# Shaping a minibinder for RMI2

The target, human RecQ-mediated genome instability protein 2 (RMI2): AAAADSFSGGPAGVRLPRSPPLKVLAEQLRRDAEGGPGAWRLSRAAAGRGPLDLAAVWMQGRVVMADRGEARLRDPSGDFSVRGLERVPRGRPCLVPGKYVMVMGVVQACSPEPCLQAVKMTDLSDNPIHESMWELEVEDLHRNIP

The starting 70-residue minibinder: MSEEQKEFFREIILEVLEVKDSDTYMQSEKIQKLMALEIAKQQGYDLSEEDKQELVDLFMEVVEEFFENQ

The two are predicted to dock like this:
């Protein structure tokens, strides 16, 4: 279950399985990501903390533009693009400018504009709570990862 | 809060949870508290401090129940 995953640690020591998908803002990827395909990490060196793996991420944003299985989304920190939406179940209904969506995806690029390959997409437009809380959720998650 | 008001908020909380997959985590008590209070604000309620705490407790209860059924 998802709750068990967020509290799972290795039974002995600190050797853990892969981290669960991180919640991130576009600017964090653009400014703080390092490495490259297959090995992206998010630097926290400015806060004196070790980097976080960026295998898969959760991002949210409002659809600014959509075309041929791609979309540009905007979160409070900036824009990012999402590709592969033709292969995501129920991704097509989300490809309407103005919709607010959540995407789980694999980081493909981080600058000059972050880009994800979508794995999952969900329309969050029906309740404004999701957008209102997103930045706080991201901040809280990052504070609670040692 | 009345039982009617609690059921109203329970329905909203479930709607919030149902659009996110079970592998989406919310997850700290701090975020759950803030989300519960933001829901009340967005619904136009100016709850007493006692009712705010009751709503926070309800939110956490619904979250716990929701993920137990996954």
């Amino acid at each position: 279950a998802a709750a068990a995953d967020s509290f799972s640690g290795g039974p002995a020591g600190v050797r853990l399985p892969r981290s669960p998908p991180l919640k991130v803002l576009a600017e964090q990827l653009r400014r703080d990501a390092e490495g490259g395909p297959g090995a992206w990490r998010l630097s926290r060196a400015a806060a004196g903390r070790g980097p976080l793996d960026l295998a898969a991420v959760w991002m949210q944003g409002r659809v600014v533009m959509a075309d041929r299985g791609e979309a540009r989304l905007r979160d409070p920190s900036g824009d990012f693009s999402v590709r592969g939406l033709e292969r995501v179940p129920r991704g097509r209904p989300c490809l309407v400018p103005g919709k607010y969506v959540m995407v789980m995806g694999v980081v493909q690029a981080c600058s000059p504009e972050p880009c994800l390959q979508a794995v999952k997409m969900t329309d969050l437009s029906d309740n404004p709570i999701h957008e209102s809380m997103w930045e706080l959720e991201v901040e809280d998650l990052h504070r609670n990862i040692p | 809060m009345s039982e009617e008001q609690k059921e109203f908020f329970r329905e909203i909380i479930l709607e919030v949870l149902e659009v996110k997959d079970s592998d989406t985590y919310m997850q700290s008590e701090k975020i759950q508290k803030l989300m519960a209070l933001e829901i009340a604000k967005q619904q136009g309620y100016d709850l007493s401090e006692e009712d705010k705490q009751e709503l926070v407790d309800l939110f956490m209860e619904v979250v716990e129940e929701f993920f137990e059924n996954q």

The site centers on the target's helical stretch from P128 to N144, where hydrophobic I129 and M133 lie near acidic E137 and D140. Nearby target strands contribute W58, M102 and K120. The binder faces this surface with its first two helices and their connecting loop.

Every structure and every verdict on binding here is computed, not measured. Each design modifies the baseline, meaning the best design so far, and changes always refer to the binder.

## Design 1

Problem: Hypothetically, would V16G+V19H+Y25Q make binding worse or better? In helix 1, V16 rests on target I129 and H130, and V19 on target L124. Loop residue Y25 has no steady partner.

Solution: Far worse, by prediction. H19 reaches target T122 and L124, and Q25 meets target P20 and L141, but G16 only grazes target H130. Glycine may cost both packing and helix stability.

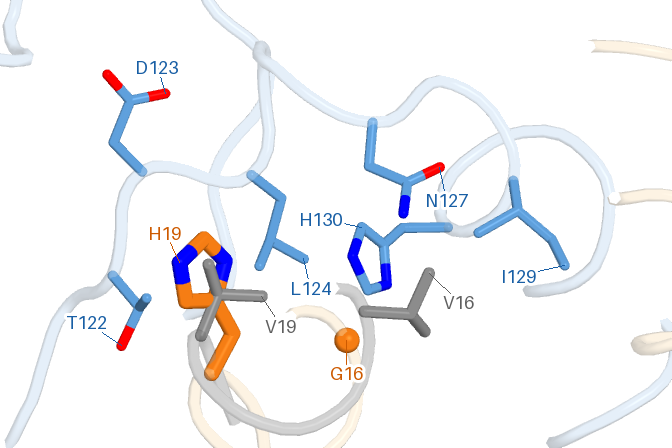
V19H and V16G near target L124, I129 and H130, with old side chains gray, new ones orange and target residues blue. These views use one predicted model apiece and draw its polar contacts as dashes; the description keeps to bonds found in a majority of the models.

## Design 2

Problem: Is S28H+I31R+I39Y an upgrade? Loop residue S28 hydrogen-bonds to target D140. In helix 2, I31 touches target M133, L136, E137 and D140, while I39 touches target I129.

Solution: No, it's a large predicted downgrade. No reliable bound arrangement emerges, so contacts cannot explain it. The bulkier side chains may crowd the target helix.

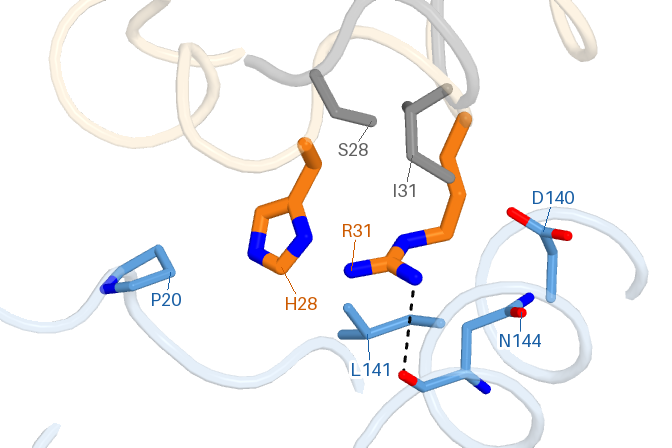
I31R and S28H near target D140, L141 and N144, with the old binder overlaid on the new pose.

## Design 3

Problem: Keep, cut or indifferent on T24I+Q27D+L34R? In the loop, T24 brushes target W58 and M102, and Q27 target F7 and K23. Helix 2's L34 grazes target M133 and L136.

Solution: Indifferent; predicted binding is flat. I24 and R34 firm up those contacts. D27 forms a salt bridge with target K23 but approaches target E137, whose matching charge may cancel the gains.

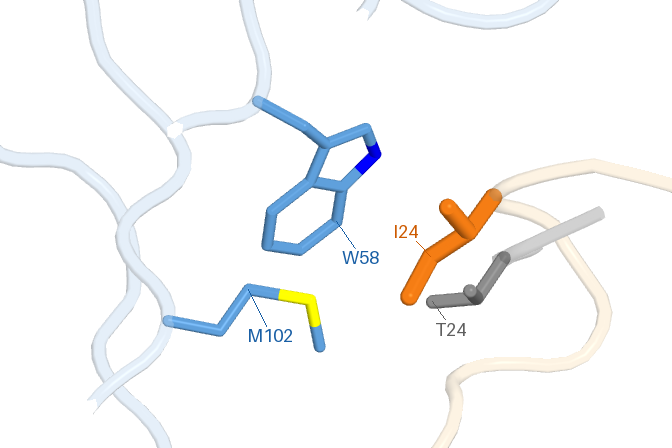
T24I beside target W58 and M102.

## Design 4

Problem: Does K20Y+S22A+D23E leave binding intact? In the loop, K20 touches target H130 and pairs with target E137, D23 pairs with target K120, and S22 has no steady partner.

Solution: Yes, and predicted binding improves, making this the baseline. Y20 still touches target H130, though both salt bridges go. New packing elsewhere may compensate: binder V19, M26 and Q27 meet target T122, P20 and E137, respectively.

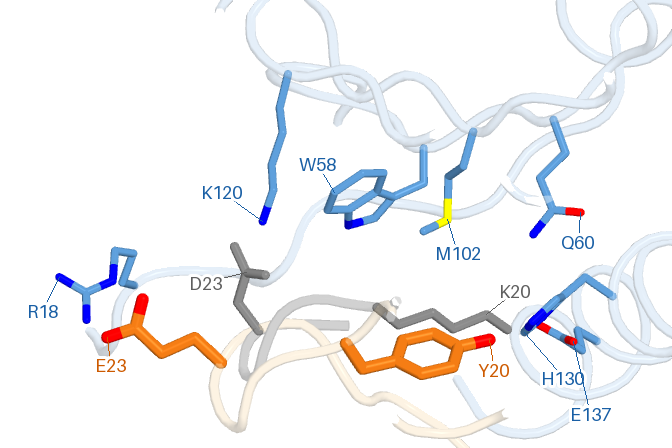
K20Y and D23E near target K120, H130 and E137.

## Design 5

Problem: Does T24Y+Q27N+Q42I improve binding, or is it a liability? In the loop, T24 touches target W58, and Q27 hydrogen-bonds to target K23 and E137. Helix 2's Q42 contacts target P128, I129 and S132.

Solution: Neither; it's predicted to be neutral. Y24 adds packing against target F7 and P21, perhaps offset by lost hydrogen bonds to target E137 and S132.

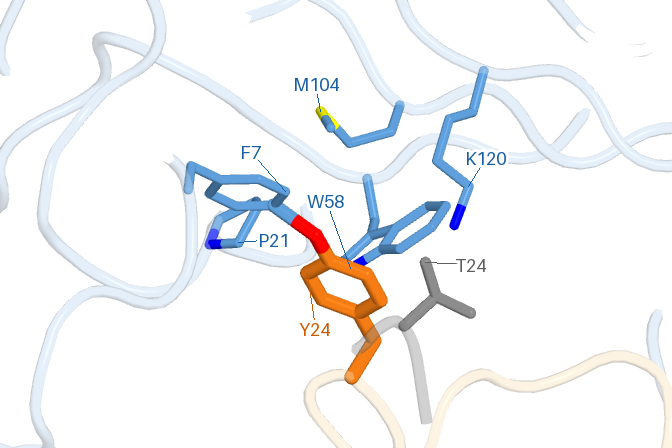
T24Y near target F7, P21 and W58.

## Design 6

Problem: Would V16Q+Y20N+K30H make binding worse or better? Helix 1's V16 rests on target I129, and the loop's Y20 on target H130. Helix 2's K30 sits near the similarly charged target R143.

Solution: Far worse, by prediction, with no trustworthy pose to inspect. Making two packing residues more polar may outweigh any relief from repulsion.

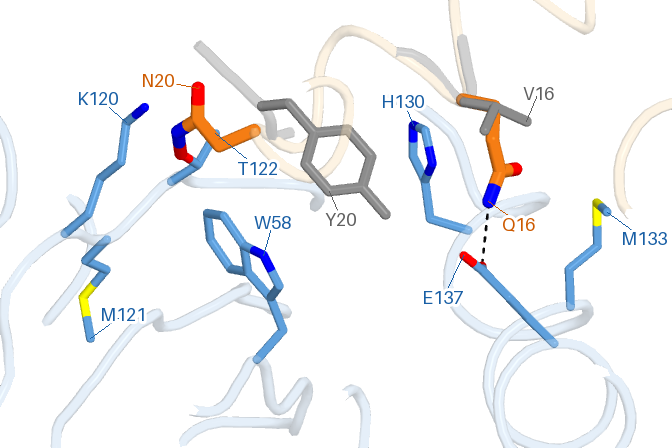
Y20N and V16Q near target H130, M133 and E137, with the old binder overlaid on the new pose.

## Design 7

Problem: Is V16Y+V19L+I39Y+Q42Y an upgrade? From helices 1 and 2, V16, I39 and Q42 converge on target I129, while V19 touches target T122 and L124.

Solution: No, it's a large predicted downgrade, and the binder's placement becomes uncertain. Three tyrosines may simply be too much bulk around one isoleucine.

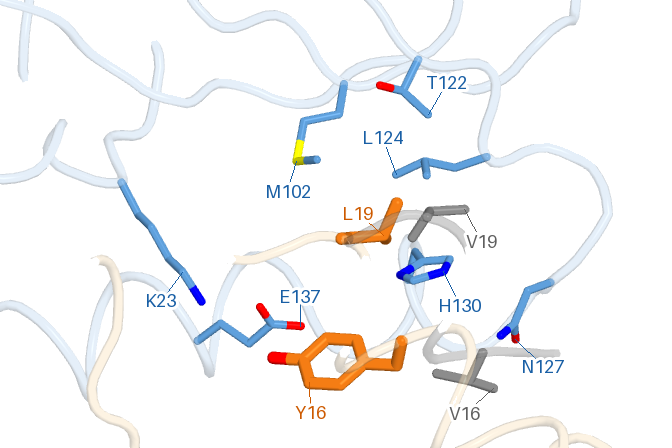
V19L and V16Y near target T122, L124 and H130.

## Design 8

Problem: What's the call on Q27P+S28T+I31V: keep, cut or indifferent? In the loop, Q27 hydrogen-bonds to target K23 and E137, and S28 to target D140. Early in helix 2, I31 lies against target M133, L136, E137 and D140.

Solution: Keep; predicted binding improves, and this becomes the baseline. P27 rests on target E137, and V31 on target L136 and D140. T28 holds target D140 through both backbone and side-chain hydrogen bonds, and touches target N144. That extra bond and proline's stiffness plausibly steady the loop.

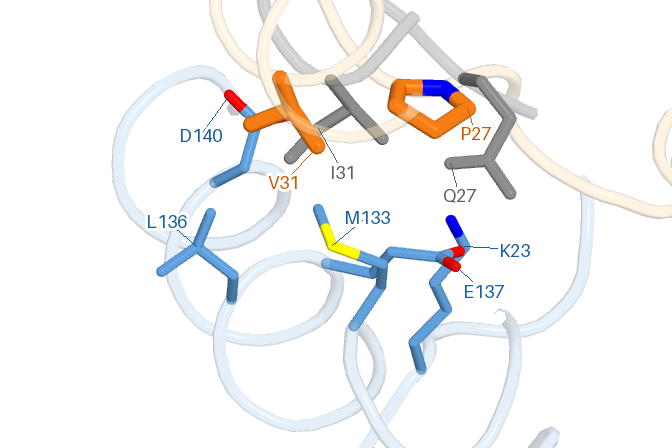
I31V and Q27P near target L136, E137 and D140.

## Design 9

Problem: Does V19Q+Y25V+T28L+Q42F leave binding intact? On the helices, V19 touches target M102 and H130, and Q42 hydrogen-bonds to target I129 and S132. In the loop, Y25 covers target P20, L141 and I145, and T28 grips target D140.

Solution: No, it impairs predicted binding. Q19 trades target M102 for L124, V25 falls short of target L141 and I145, and L28 and F42 cannot make side-chain hydrogen bonds. Any of these losses could contribute.

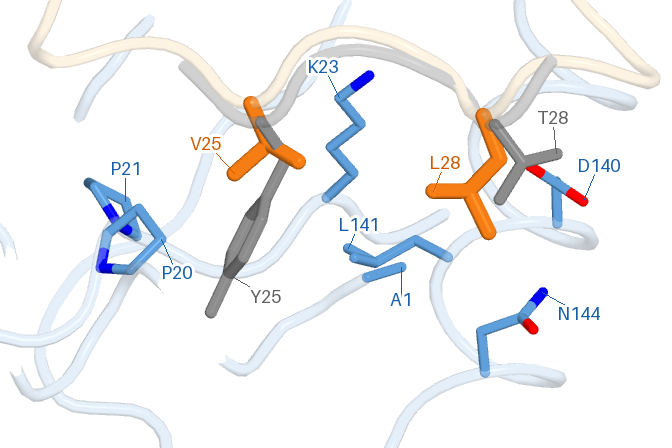
Y25V and T28L near target P20, D140 and L141.

## Design 10

Problem: Does Y25H+M26F+Y45F+F66Y improve binding, or is it a liability? Y25 lies on target P20, L141 and I145. Binder loop residues M26 and Y45, and helix 3's F66, lack steady target contacts.

Solution: It slightly improves predicted binding and becomes the baseline. H25 keeps target P20 and L141 and adds a hydrogen bond to that proline's backbone. This may explain the gain, though the other changes, still out of steady contact, could act indirectly.

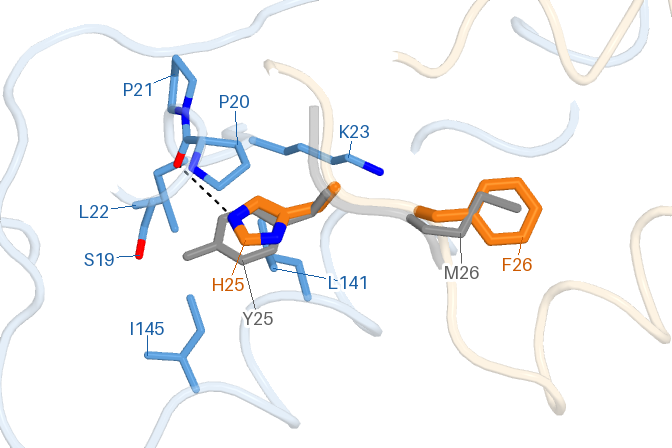
Y25H and M26F near target P20, K23 and L141.

## Design 11

Problem: Hypothetically, would V16S+A22F+P27N make binding worse or better? Helix 1's V16 contacts target I129. In the loop, A22 skims target P20 and P27 rests on target E137.

Solution: Far worse, by prediction. N27 gains a hydrogen bond to target K23, but F22 finds no steady partner, S16 hardly reaches target I129, and binder E23 loses its contacts. Weaker hydrophobic packing and a looser loop are plausible causes.

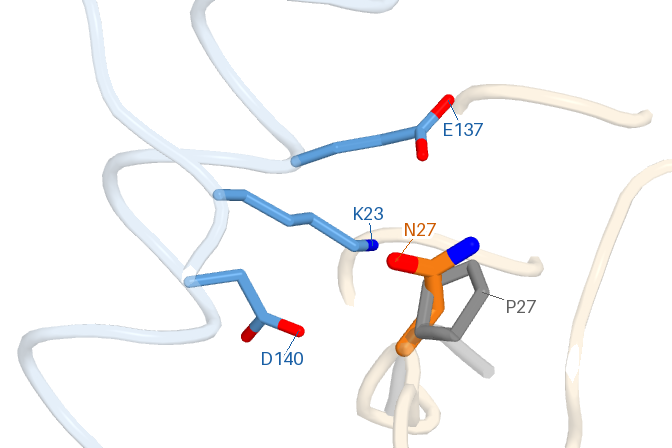
P27N near target K23, E137 and D140.

## Design 12

Problem: Is R10D+E23L+L37K an upgrade? The binder's helical R10 and L37 have no steady target partners. Loop residue E23 now touches target M104, pairs with target K120 and hydrogen-bonds through its backbone to target W58.

Solution: No, it's a predicted sideways move. L23 keeps the backbone bond and meets target P17 and M104, suggesting the salt bridge is replaceable. D10 and K37 remain unengaged.

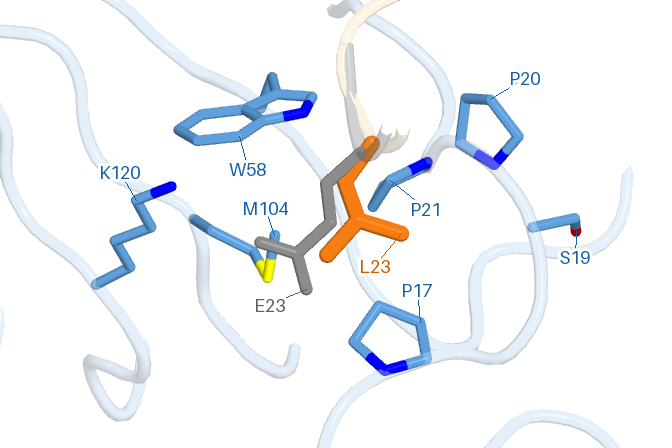
E23L near target P17, W58, M104 and K120.

## Design 13

Problem: Keep, cut or indifferent on V19S+Y20H+P27K? Helix 1's V19 nestles against target M102, L124 and H130. Loop residues Y20 and P27 both contact target E137.

Solution: Cut; predicted binding worsens sharply. Without a dependable pose, lost hydrophobic packing and lost loop rigidity are only guesses at the cause.

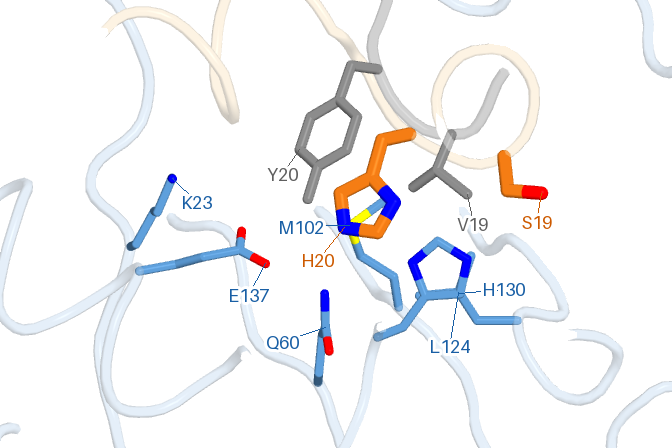
Y20H and V19S near target M102, L124, H130 and E137.

## Design 14

Problem: Does H25R+T28S+E61K leave binding intact? In the loop, H25 contacts target P20, K23 and L141, and T28 bonds to target D140. Helix 3's E61 makes no steady target contact.

Solution: Yes, predicted binding is essentially untouched. R25 preserves histidine's contacts and adds target S19, while S28 keeps both hydrogen bonds to target D140. Threonine's methyl group seems dispensable here.

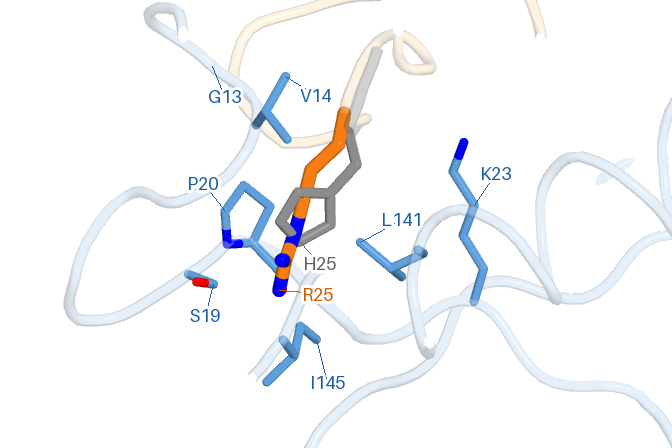
H25R near target S19, P20 and L141.

## Design 15

Problem: Does E23Y+T24Y+H25F improve binding, or is it a liability? In the loop, E23 contacts target W58, M104 and K120, T24 skims target P20, K23 and W58, and H25 lies on target P20 and L141.

Solution: Neither; it's computed to be neutral. The rings spread across target F7 to G10 and nearby residues, but the salt bridge to target K120 and hydrogen bond to target P20 go. Contacts with the probably flexible start of the target chain may be worth little.

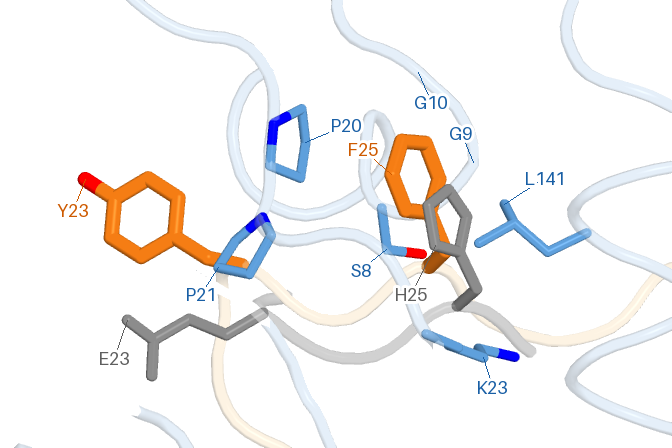
H25F and E23Y near target S8, G9, G10 and P20.

## Design 16

Problem: Would E15L+V16L+E23V make binding worse or better? In helix 1, E15 grazes target N127 and V16 touches target I129. The loop's E23 engages target W58, M104 and K120.

Solution: Worse, by prediction. L15 has no steady partner, and L16 still meets target I129. V23 touches target W58 but loses the backbone bond that leucine and tyrosine preserve, and H25 loses its bond to target P20. A shifted loop may be responsible, though L16's bulk could contribute.

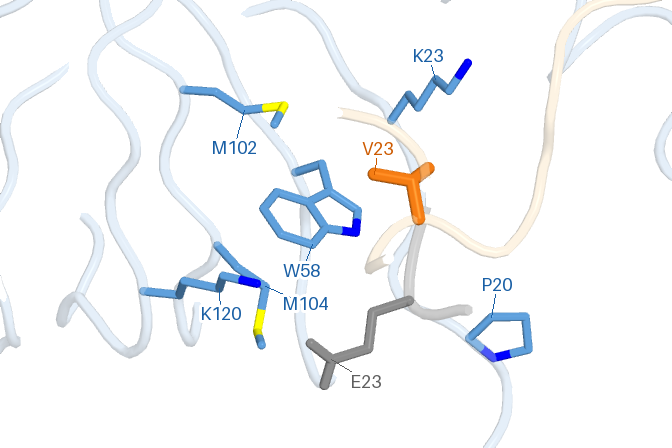
E23V near target W58, M104 and K120.

## What RMI2 wants from a binder

Design 10 is the best overall, with far better predicted binding than the start. It carries K20Y+S22A+D23E, Q27P+S28T+I31V and Y25H+M26F+Y45F+F66Y.

Its sequence: MSEEQKEFFREIILEVLEVYDAETHFPTEKVQKLMALEIAKQQGFDLSEEDKQELVDLFMEVVEEYFENQ

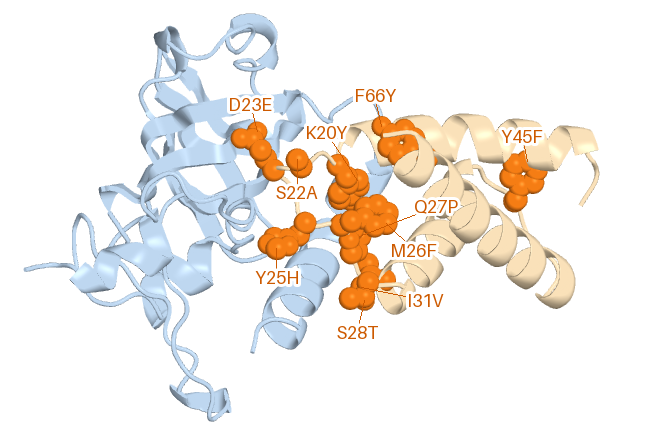
The final complex, with the target pale blue, the binder pale orange and side chains that differ from the start as orange spheres.

The predictions favor compact hydrophobic side chains on the binder's helices: V16 and I39 against target I129, V19 against target M102, L124 and H130, and M35 against target M133. Binder E38 and Q42 border this patch, the latter adding hydrogen bonds.

In the binder's loop, they favor Y20 and P27 against target E137, a small hydroxyl side chain at 28 for target D140, and a residue at 25 that spans target P20 and L141. Binder D21 pairs with target K120, while position 23 appears to tolerate varied side chains that preserve its backbone bond to target W58.

The predictions argue against replacing binder V16 or V19, putting tyrosine at 39, or adding bulk at 28. Every design that does so fares worse, although the changes always come in groups, so individual blame remains an inference. Extra contact alone is no guarantee of better predicted binding.